# A minibinder against ribosome-binding factor A

The target is ribosome-binding factor A from the Patescibacteria group: MSKRDQRLTEIIRELSAIFFSRQSNRQSLITVTAVESRERGGKAIILITVLPEDQEESALAFARRRLTDLRQYILENSRLGRVPFLKVMIDSGEKNRQKIDEIERKL

The starting design is an 89-residue helical minibinder: SREKERIIRQYQRFLREAIRRGTLDRDMAERLLEFLPNATDKDLRITRRIKRYIERRLREKLARAGDDEARRAALEASLRSLQEILASQ

Predicted structure:
Amino acid sequence: MSKRDQRLTEIIRELSAIFFSRQSNRQSLITVTAVESRERGGKAIILITVLPEDQEESALAFARRRLTDLRQYILENSRLGRVPFLKVMIDSGEKNRQKIDEIERKL
Amino acid sequence: SREKERIIRQYQRFLREAIRRGTLDRDMAERLLEFLPNATDKDLRITRRIKRYIERRLREKLARAGDDEARRAALEASLRSLQEILASQ
């Protein structure tokens, strides 16, 4: 990953963390754990964790509804001339664990 | 279960000490402390991902600490404590 991509993703991670911390309710904790660059910096995937787990669907839906506002916030609070297309997804090691569990069950 | 309670107590101790040392965001740590007593097994799995994220951030801060000995010592203490918790899971 290029130094430009690393700088871009760190700016987005930091600002999205601030944005969601101000916008989340007290019933869930949203943590932005990573941002991944795609399409040569044309897309950024914001990975979040949510506690408690049973608030995950609600918090993800909330975060997705706020992406237009987040994009504007990043434009206003950074020196980025362009903000990539933003997407938010759950940061899940569960996909890897599910793969391992499936393999073990075939015994 | 007793193992779940031990994991929670270890994490609570880490969070309180990290607040005291100034090595972790206070608001995040306090929110986690409020949550942990009610954590399910699935929630604890999620907290493990957050622990790995915190470990990465501590390593990054330590790499950038330069020759500030007090700062380095605080970061190293938090990192050691967190790594012990991760190794025990």

The site centres on the target's strand residues Leu29, Thr31, Thr33 and Leu51, bordered by Arg13 on a helix and by loops carrying Arg26, Pro52, Glu53 and Asp91. The binder's second helix lies over Leu29 and the Arg26 loop, while its third runs from Glu53 across Leu51 towards Arg13. All structures and binding effects here come from computation, so they are plausible estimates rather than measurements.

## The central strands and their rim

In step 1, p.Ile46Leu lowers the predicted affinity. Ile46, on the binder's third helix, rests against target Leu51 and Glu53. The leucine variant cannot be placed reliably, so it is only an inference that side-chain branching matters here. The starting design remains the running best.

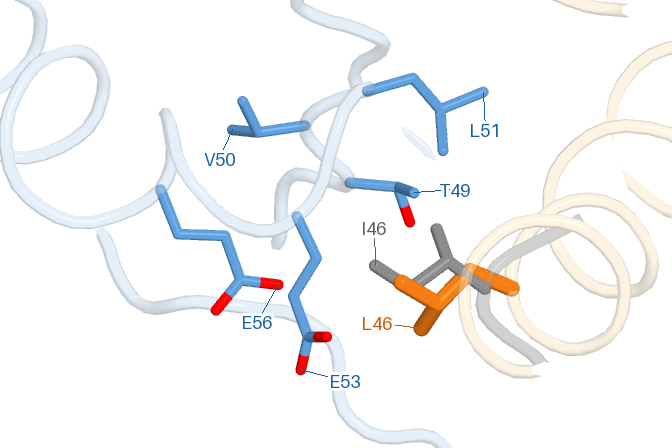
Close-up of p.Ile46Leu, with the old side chain gray, the new one orange, and target residues including Leu51 and Glu53 blue. These views use one predicted model apiece and draw its polar contacts as dashes; the text counts only contacts that most of the models share.

In step 2, the p.Arg49Gln variant is severely impaired in predicted binding. Binder Arg49 hydrogen-bonds to the backbone of target Asp91 and lies against Asp91 and Ser92. The shorter, neutral glutamine yields no dependable complex in this background, leaving the cause unclear, and the swap is dropped.

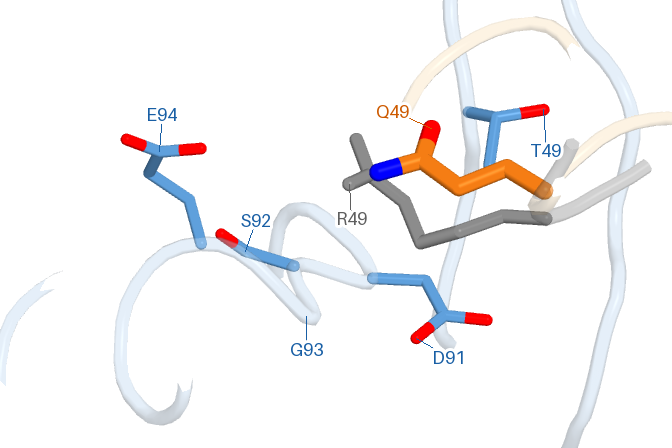
The p.Arg49Gln swap laid onto the earlier design's pose, near target Thr49, Asp91 and Ser92.

Relative to the running best, p.Phe35His/p.Lys42Arg/p.Tyr53Phe is expected to bind worse in step 3. Beforehand, binder Phe35 covers target Leu51 and Pro52, Lys42 leans on target Glu53, and Tyr53 touches target Thr33 while hydrogen-bonding to Arg13. The variant's placement is uncertain, and no single swap can be blamed. The set is discarded.

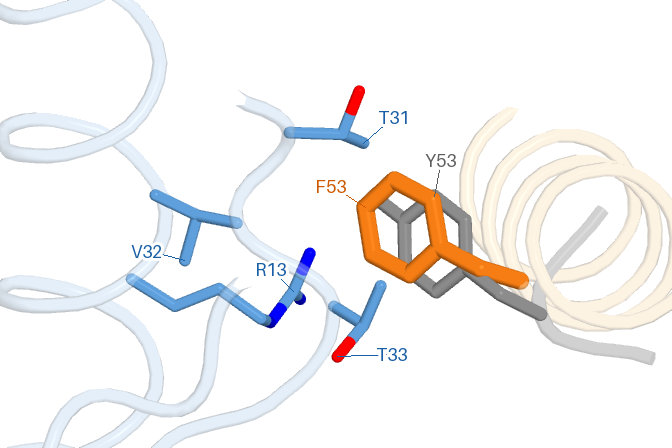
The p.Tyr53Phe swap with target Arg13, Thr31, Val32 and Thr33.

With p.Arg49Gln/p.Tyr53Phe/p.Leu82Val introduced in step 4, predicted affinity rises sharply, and this becomes the running best. Binder Gln49 keeps the hydrogen bond to the target's Asp91 backbone and now rests on target Thr49. Phe53, lacking a hydroxyl, gives up the hydrogen bond to target Arg13 and lies against Arg13, Thr31 and Thr33, whose nonpolar portions can suit a plain aromatic ring. Position 82, on the binder's fourth helix, has no lasting target contact before or after. The credit belongs to the combination, especially as glutamine alone fares so poorly.

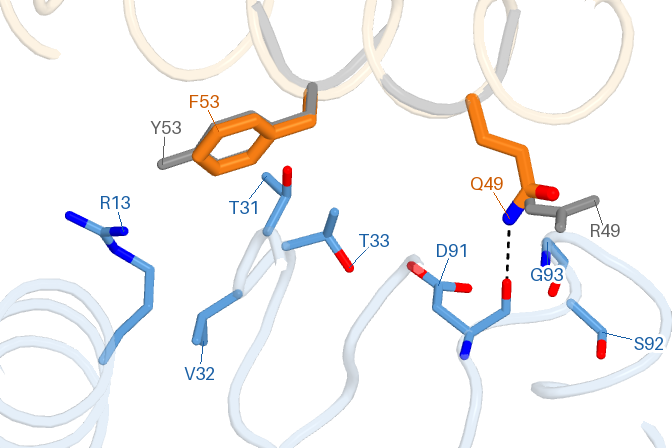
The p.Arg49Gln/p.Tyr53Phe swaps with target Arg13, Thr31, Thr33 and the Asp91 loop.

## Around target Leu29, Pro52 and Glu53

In step 5, modelled binding of the p.Phe35His variant is greatly impaired, so phenylalanine stays. Its ring, on the binder's second helix, sits on target Leu51 and Pro52. Histidine gives no trustworthy arrangement to inspect, but a smaller, more polar ring plausibly covers this hydrophobic patch less well.

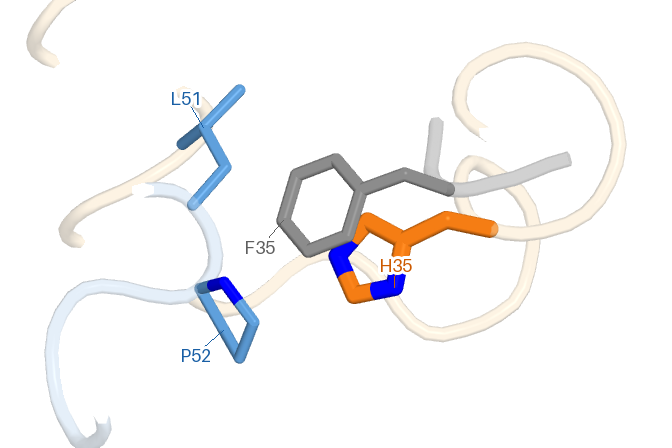
The p.Phe35His swap overlaid on the earlier design's pose, beside target Leu51 and Pro52.

Against the running best, p.Lys42Arg is predicted to bind far worse in step 6 and is set aside. Binder Lys42 touches target Glu53, whereas the arginine variant has no reliably defined position on the target. Both side chains are positive, and the contacts do not explain so large a loss.

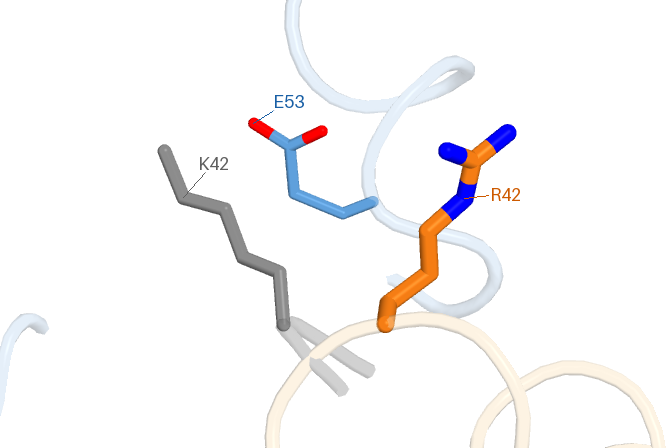
The p.Lys42Arg swap superimposed on the earlier design's pose, next to target Glu53.

With p.Met28Tyr in step 7, computed affinity rises. Met28, on the binder's second helix, only grazes target Thr31. Tyrosine settles against Leu29 and Thr31 and hydrogen-bonds to the threonine, so its ring and hydroxyl appear to match this partly polar surface. Elsewhere, binder Arg31 gains a hydrogen bond to the backbone of target Asn25, and binder Gln49 gains one to the side chain of target Asp91. The swap is carried forward.

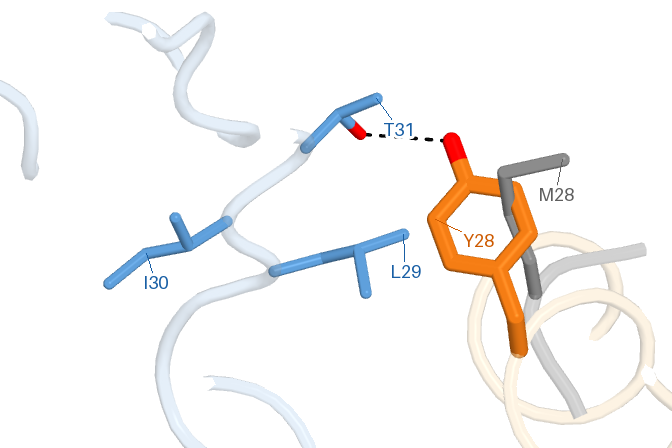
The p.Met28Tyr swap with target Leu29, Ile30 and Thr31.

In step 8, the p.Lys42Arg variant of this new design is essentially unchanged in predicted binding. Arginine rests on target Glu53 as lysine does, and binder Arg52 picks up a salt bridge to target Glu94. The penalty in step 6 therefore seems to depend on the background. The running best keeps Lys42.

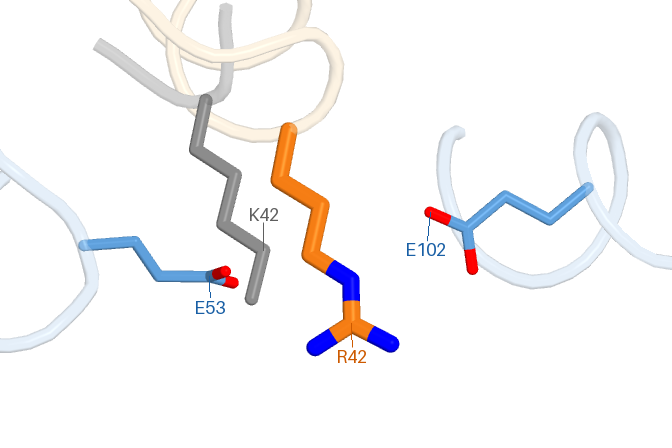
The p.Lys42Arg swap with target Glu53 and Glu102.

Compared with the running best, p.Phe35His/p.Lys42Arg/p.Ser78Asp is modelled to bind worse in step 9 and is not kept. Binder His35 meets target Ser28, Leu29 and Leu51 but lacks phenylalanine's contact with Pro52. Arg42 only brushes target Glu53, and binder position 78 has no persistent target contact in either form. Steps 5 and 8 make histidine the likeliest cause, although this step does not isolate it.

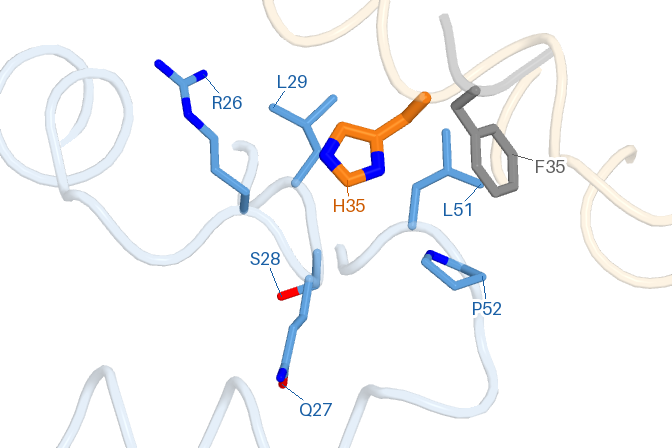
The p.Phe35His swap among target residues including Ser28, Leu29, Leu51 and Pro52.

## The third helix, from target Leu51 to Arg13

With p.Ile50Tyr introduced in step 10, predicted affinity falls steeply. Binder Ile50 sits on target Leu51. Tyrosine keeps that contact and adds packing and a hydrogen bond with target Thr49, while binder Lys42 gains a salt bridge to target Glu53. However, binder Thr47 leaves target Leu51, and Gln49 loses both its packing on target Thr49 and its bond to the Asp91 backbone. The bulky ring probably disturbs its neighbours at a cost the new bonds cannot repay. Isoleucine stays.

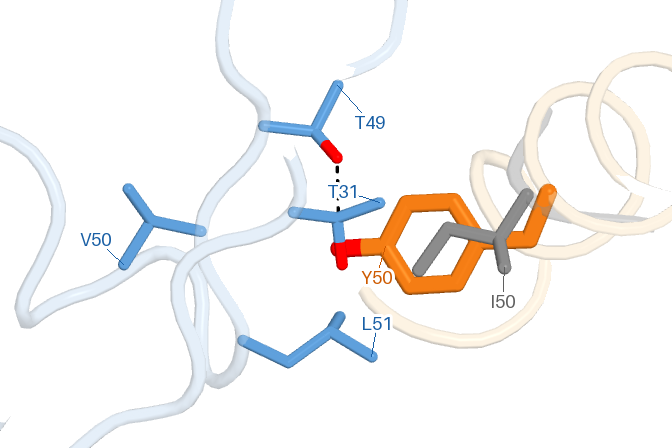
The p.Ile50Tyr swap with target Thr31, Thr49, Val50 and Leu51.

In step 11, the p.Lys51Phe variant shows improved binding in the prediction and becomes the running best. Neither side chain at binder position 51 holds a steady contact with the target, and binder Thr47 loses its contact with target Leu51. The contacts do not explain the gain; an effect on the binder's own fold is one possibility.

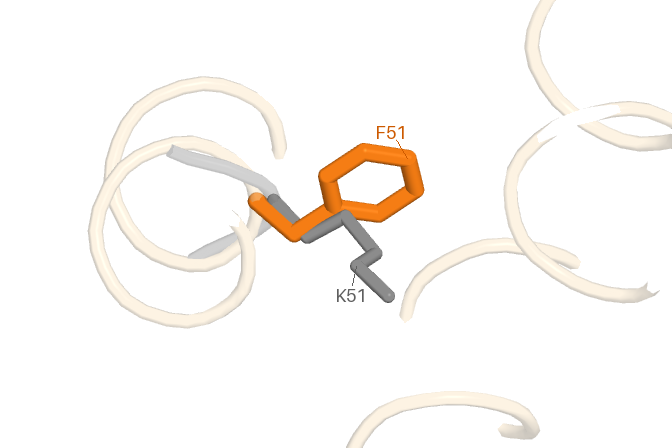
The p.Lys51Phe swap, with no target residue near enough to draw.

Relative to the running best, p.Ile46Leu is expected to bind worse in step 12. Both isomers touch target Thr49, Leu51 and Glu53. Binder Gln49 trades its packing on target Thr49 for hydrogen bonds to that residue and the Glu94 backbone, and binder Ile50 reaches Thr49. Leucine now loses in two backgrounds, which suggests a poorer shape match despite the extra bonds. It is not adopted.

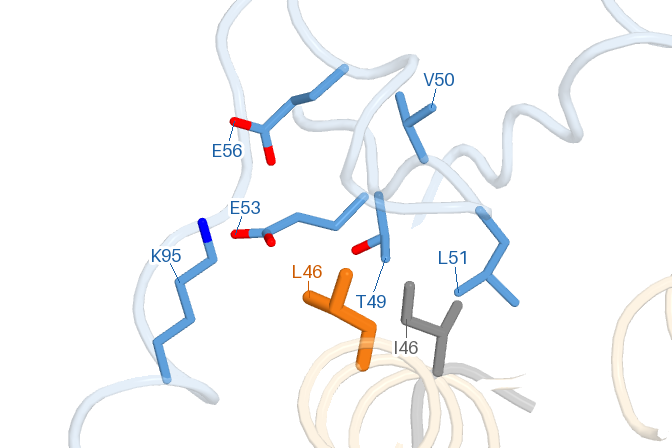
The p.Ile46Leu swap with target residues including Thr49, Leu51 and Glu53.

With p.Ile46Val in step 13, computed affinity holds about steady. The smaller valine still reaches target Thr49, Leu51 and Glu53. Valine and isoleucine both branch at the beta carbon, whereas leucine branches farther out, so bulk near the backbone may be what this spot prefers. The running best retains Ile46.

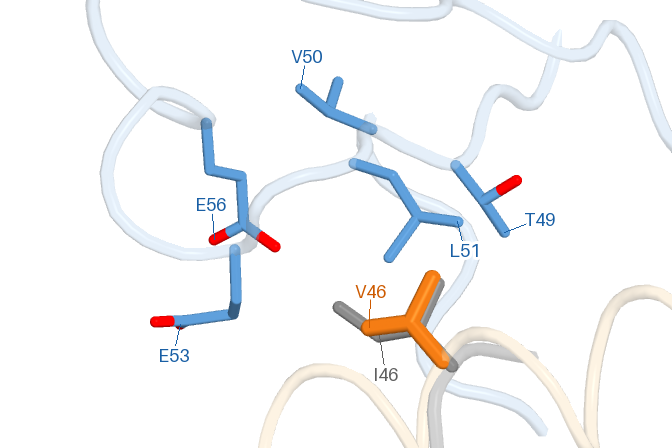
The p.Ile46Val swap with target Thr49, Val50, Leu51, Glu53 and Glu56.

In step 14, predicted binding is impaired for the p.Phe53Leu variant. Binder Phe53 spans target Arg13, Thr31 and Thr33, but leucine reaches only Thr33. Binder Gln49 also loses its contact with target Thr49 and its bond to the Asp91 backbone. A broad, flat ring seems better able to bridge the target's helix and strand, and phenylalanine stays.

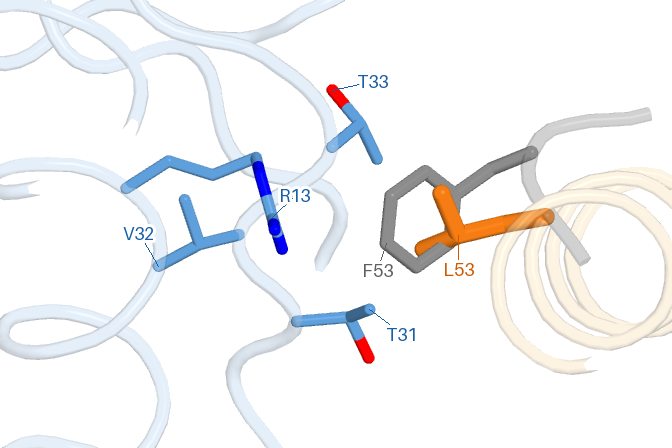
The p.Phe53Leu swap with target Arg13, Thr31, Val32 and Thr33.

Set against the running best, p.Arg56Phe is predicted to bind about the same in step 15. Binder Arg56 hydrogen-bonds to the backbone of target Thr33, while phenylalanine merely skims target Arg13. A new salt bridge from binder Glu60 to Arg13 may compensate, or the lost bond may contribute little. The swap is not taken up.

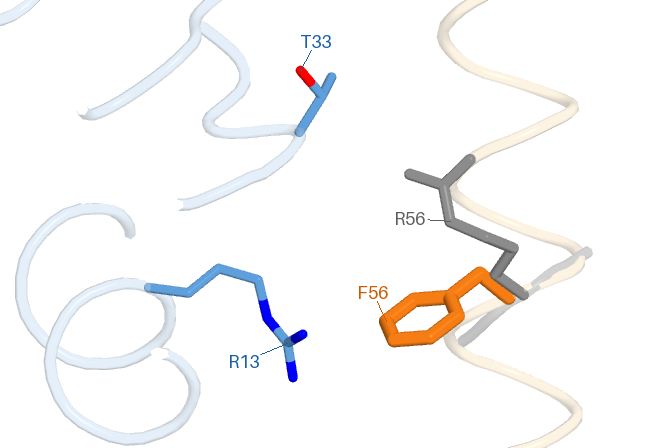
The p.Arg56Phe swap with target Arg13 and Thr33.

## The Leu29 patch and the Glu53 edge

With p.Leu32Met introduced in step 16, modelled affinity stays roughly level. Leu32, on the binder's second helix, lies against target Leu29, and the similarly sized, flexible methionine does likewise. Binder Ile50 gains a contact with target Thr49 without evident benefit, so leucine remains.

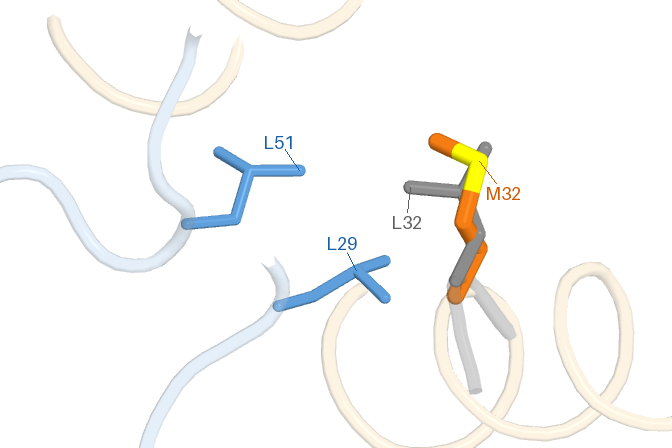
The p.Leu32Met swap with target Leu29 and Leu51.

In step 17, the p.Leu32Phe variant has weaker predicted binding and is dropped. The ring reaches target Leu51 as well as Leu29, and new hydrogen bonds join binder Asp25 to target Ser21 and binder Arg31 to the target's Gln23 backbone. Yet Arg31 comes off target Leu29, and binder Phe35 comes off target Gln27 and Ser28. As at position 50, added bulk appears to unsettle neighbouring contacts.

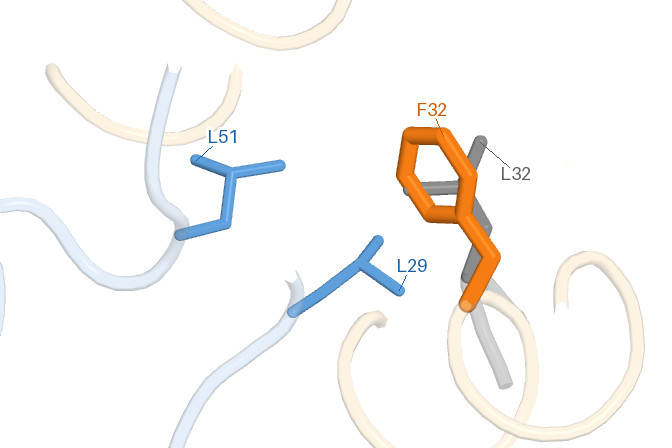
The p.Leu32Phe swap with target Leu29 and Leu51.

Relative to the running best, p.Lys42Arg is expected to bind about equally well in step 18. Arginine preserves the packing against target Glu53 and adds a salt bridge to it. Such pairs often yield little because both charges must shed water, which may apply here. Lysine is retained.

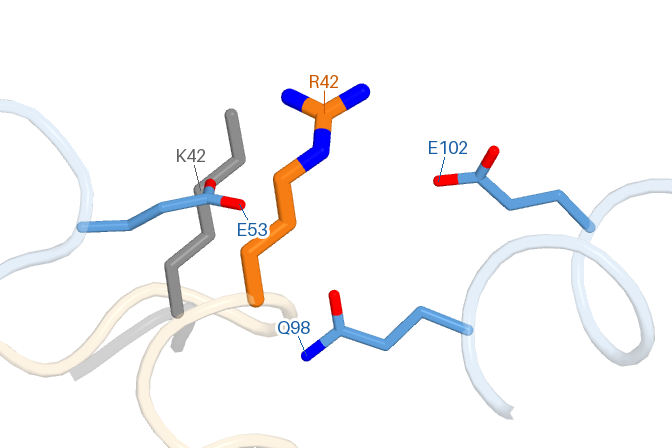
The p.Lys42Arg swap with target Glu53, Gln98 and Glu102.

## The whole interface

The best design comes from step 11 and carries p.Met28Tyr/p.Arg49Gln/p.Lys51Phe/p.Tyr53Phe/p.Leu82Val. It is predicted to bind far better than the start, with a confidently modelled interface.

Its sequence is: SREKERIIRQYQRFLREAIRRGTLDRDYAERLLEFLPNATDKDLRITRQIFRFIERRLREKLARAGDDEARRAALEASLRSVQEILASQ

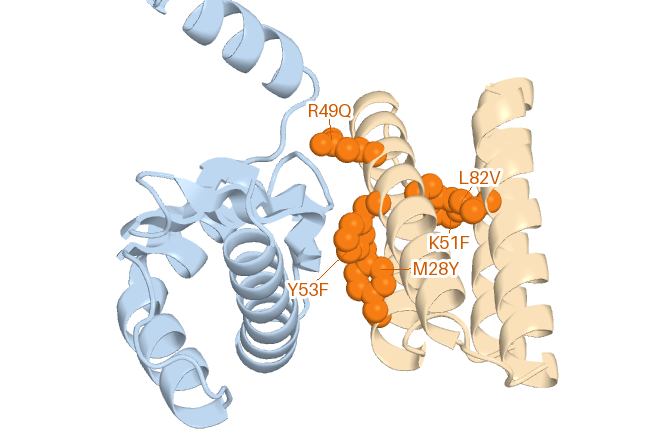
The final complex, with the target pale blue, the binder pale orange and side chains that differ from the start as orange spheres.

The predictions favor a close-fitting hydrophobic cover over target Leu29, Leu51 and Pro52. On the binder, that means leucine or methionine at 32, phenylalanine at 35, isoleucine or valine at 46, and isoleucine at 50. Aromatic rings extend the cover, with Tyr28 hydrogen-bonding to target Thr31 and Phe53 spanning target Arg13, Thr31 and Thr33.

Polar binder residues line the rim. Gln49 bonds to target Asp91, though its only gain comes together with Phe53 and Val82. Arg31 and Asp43 bond to the target's backbone and Glu34 pairs with target Arg26, but their importance is untested. Phe51 is favored without a steady target contact, while position 56 tolerates phenylalanine and position 42 tolerates arginine only in the later backgrounds.

The predictions argue against histidine at binder position 35, leucine at 46 or 53, phenylalanine at 32 and tyrosine at 50. Extra hydrogen bonds and salt bridges do not reliably improve computed binding, particularly when the new side chain costs its neighbours their contacts.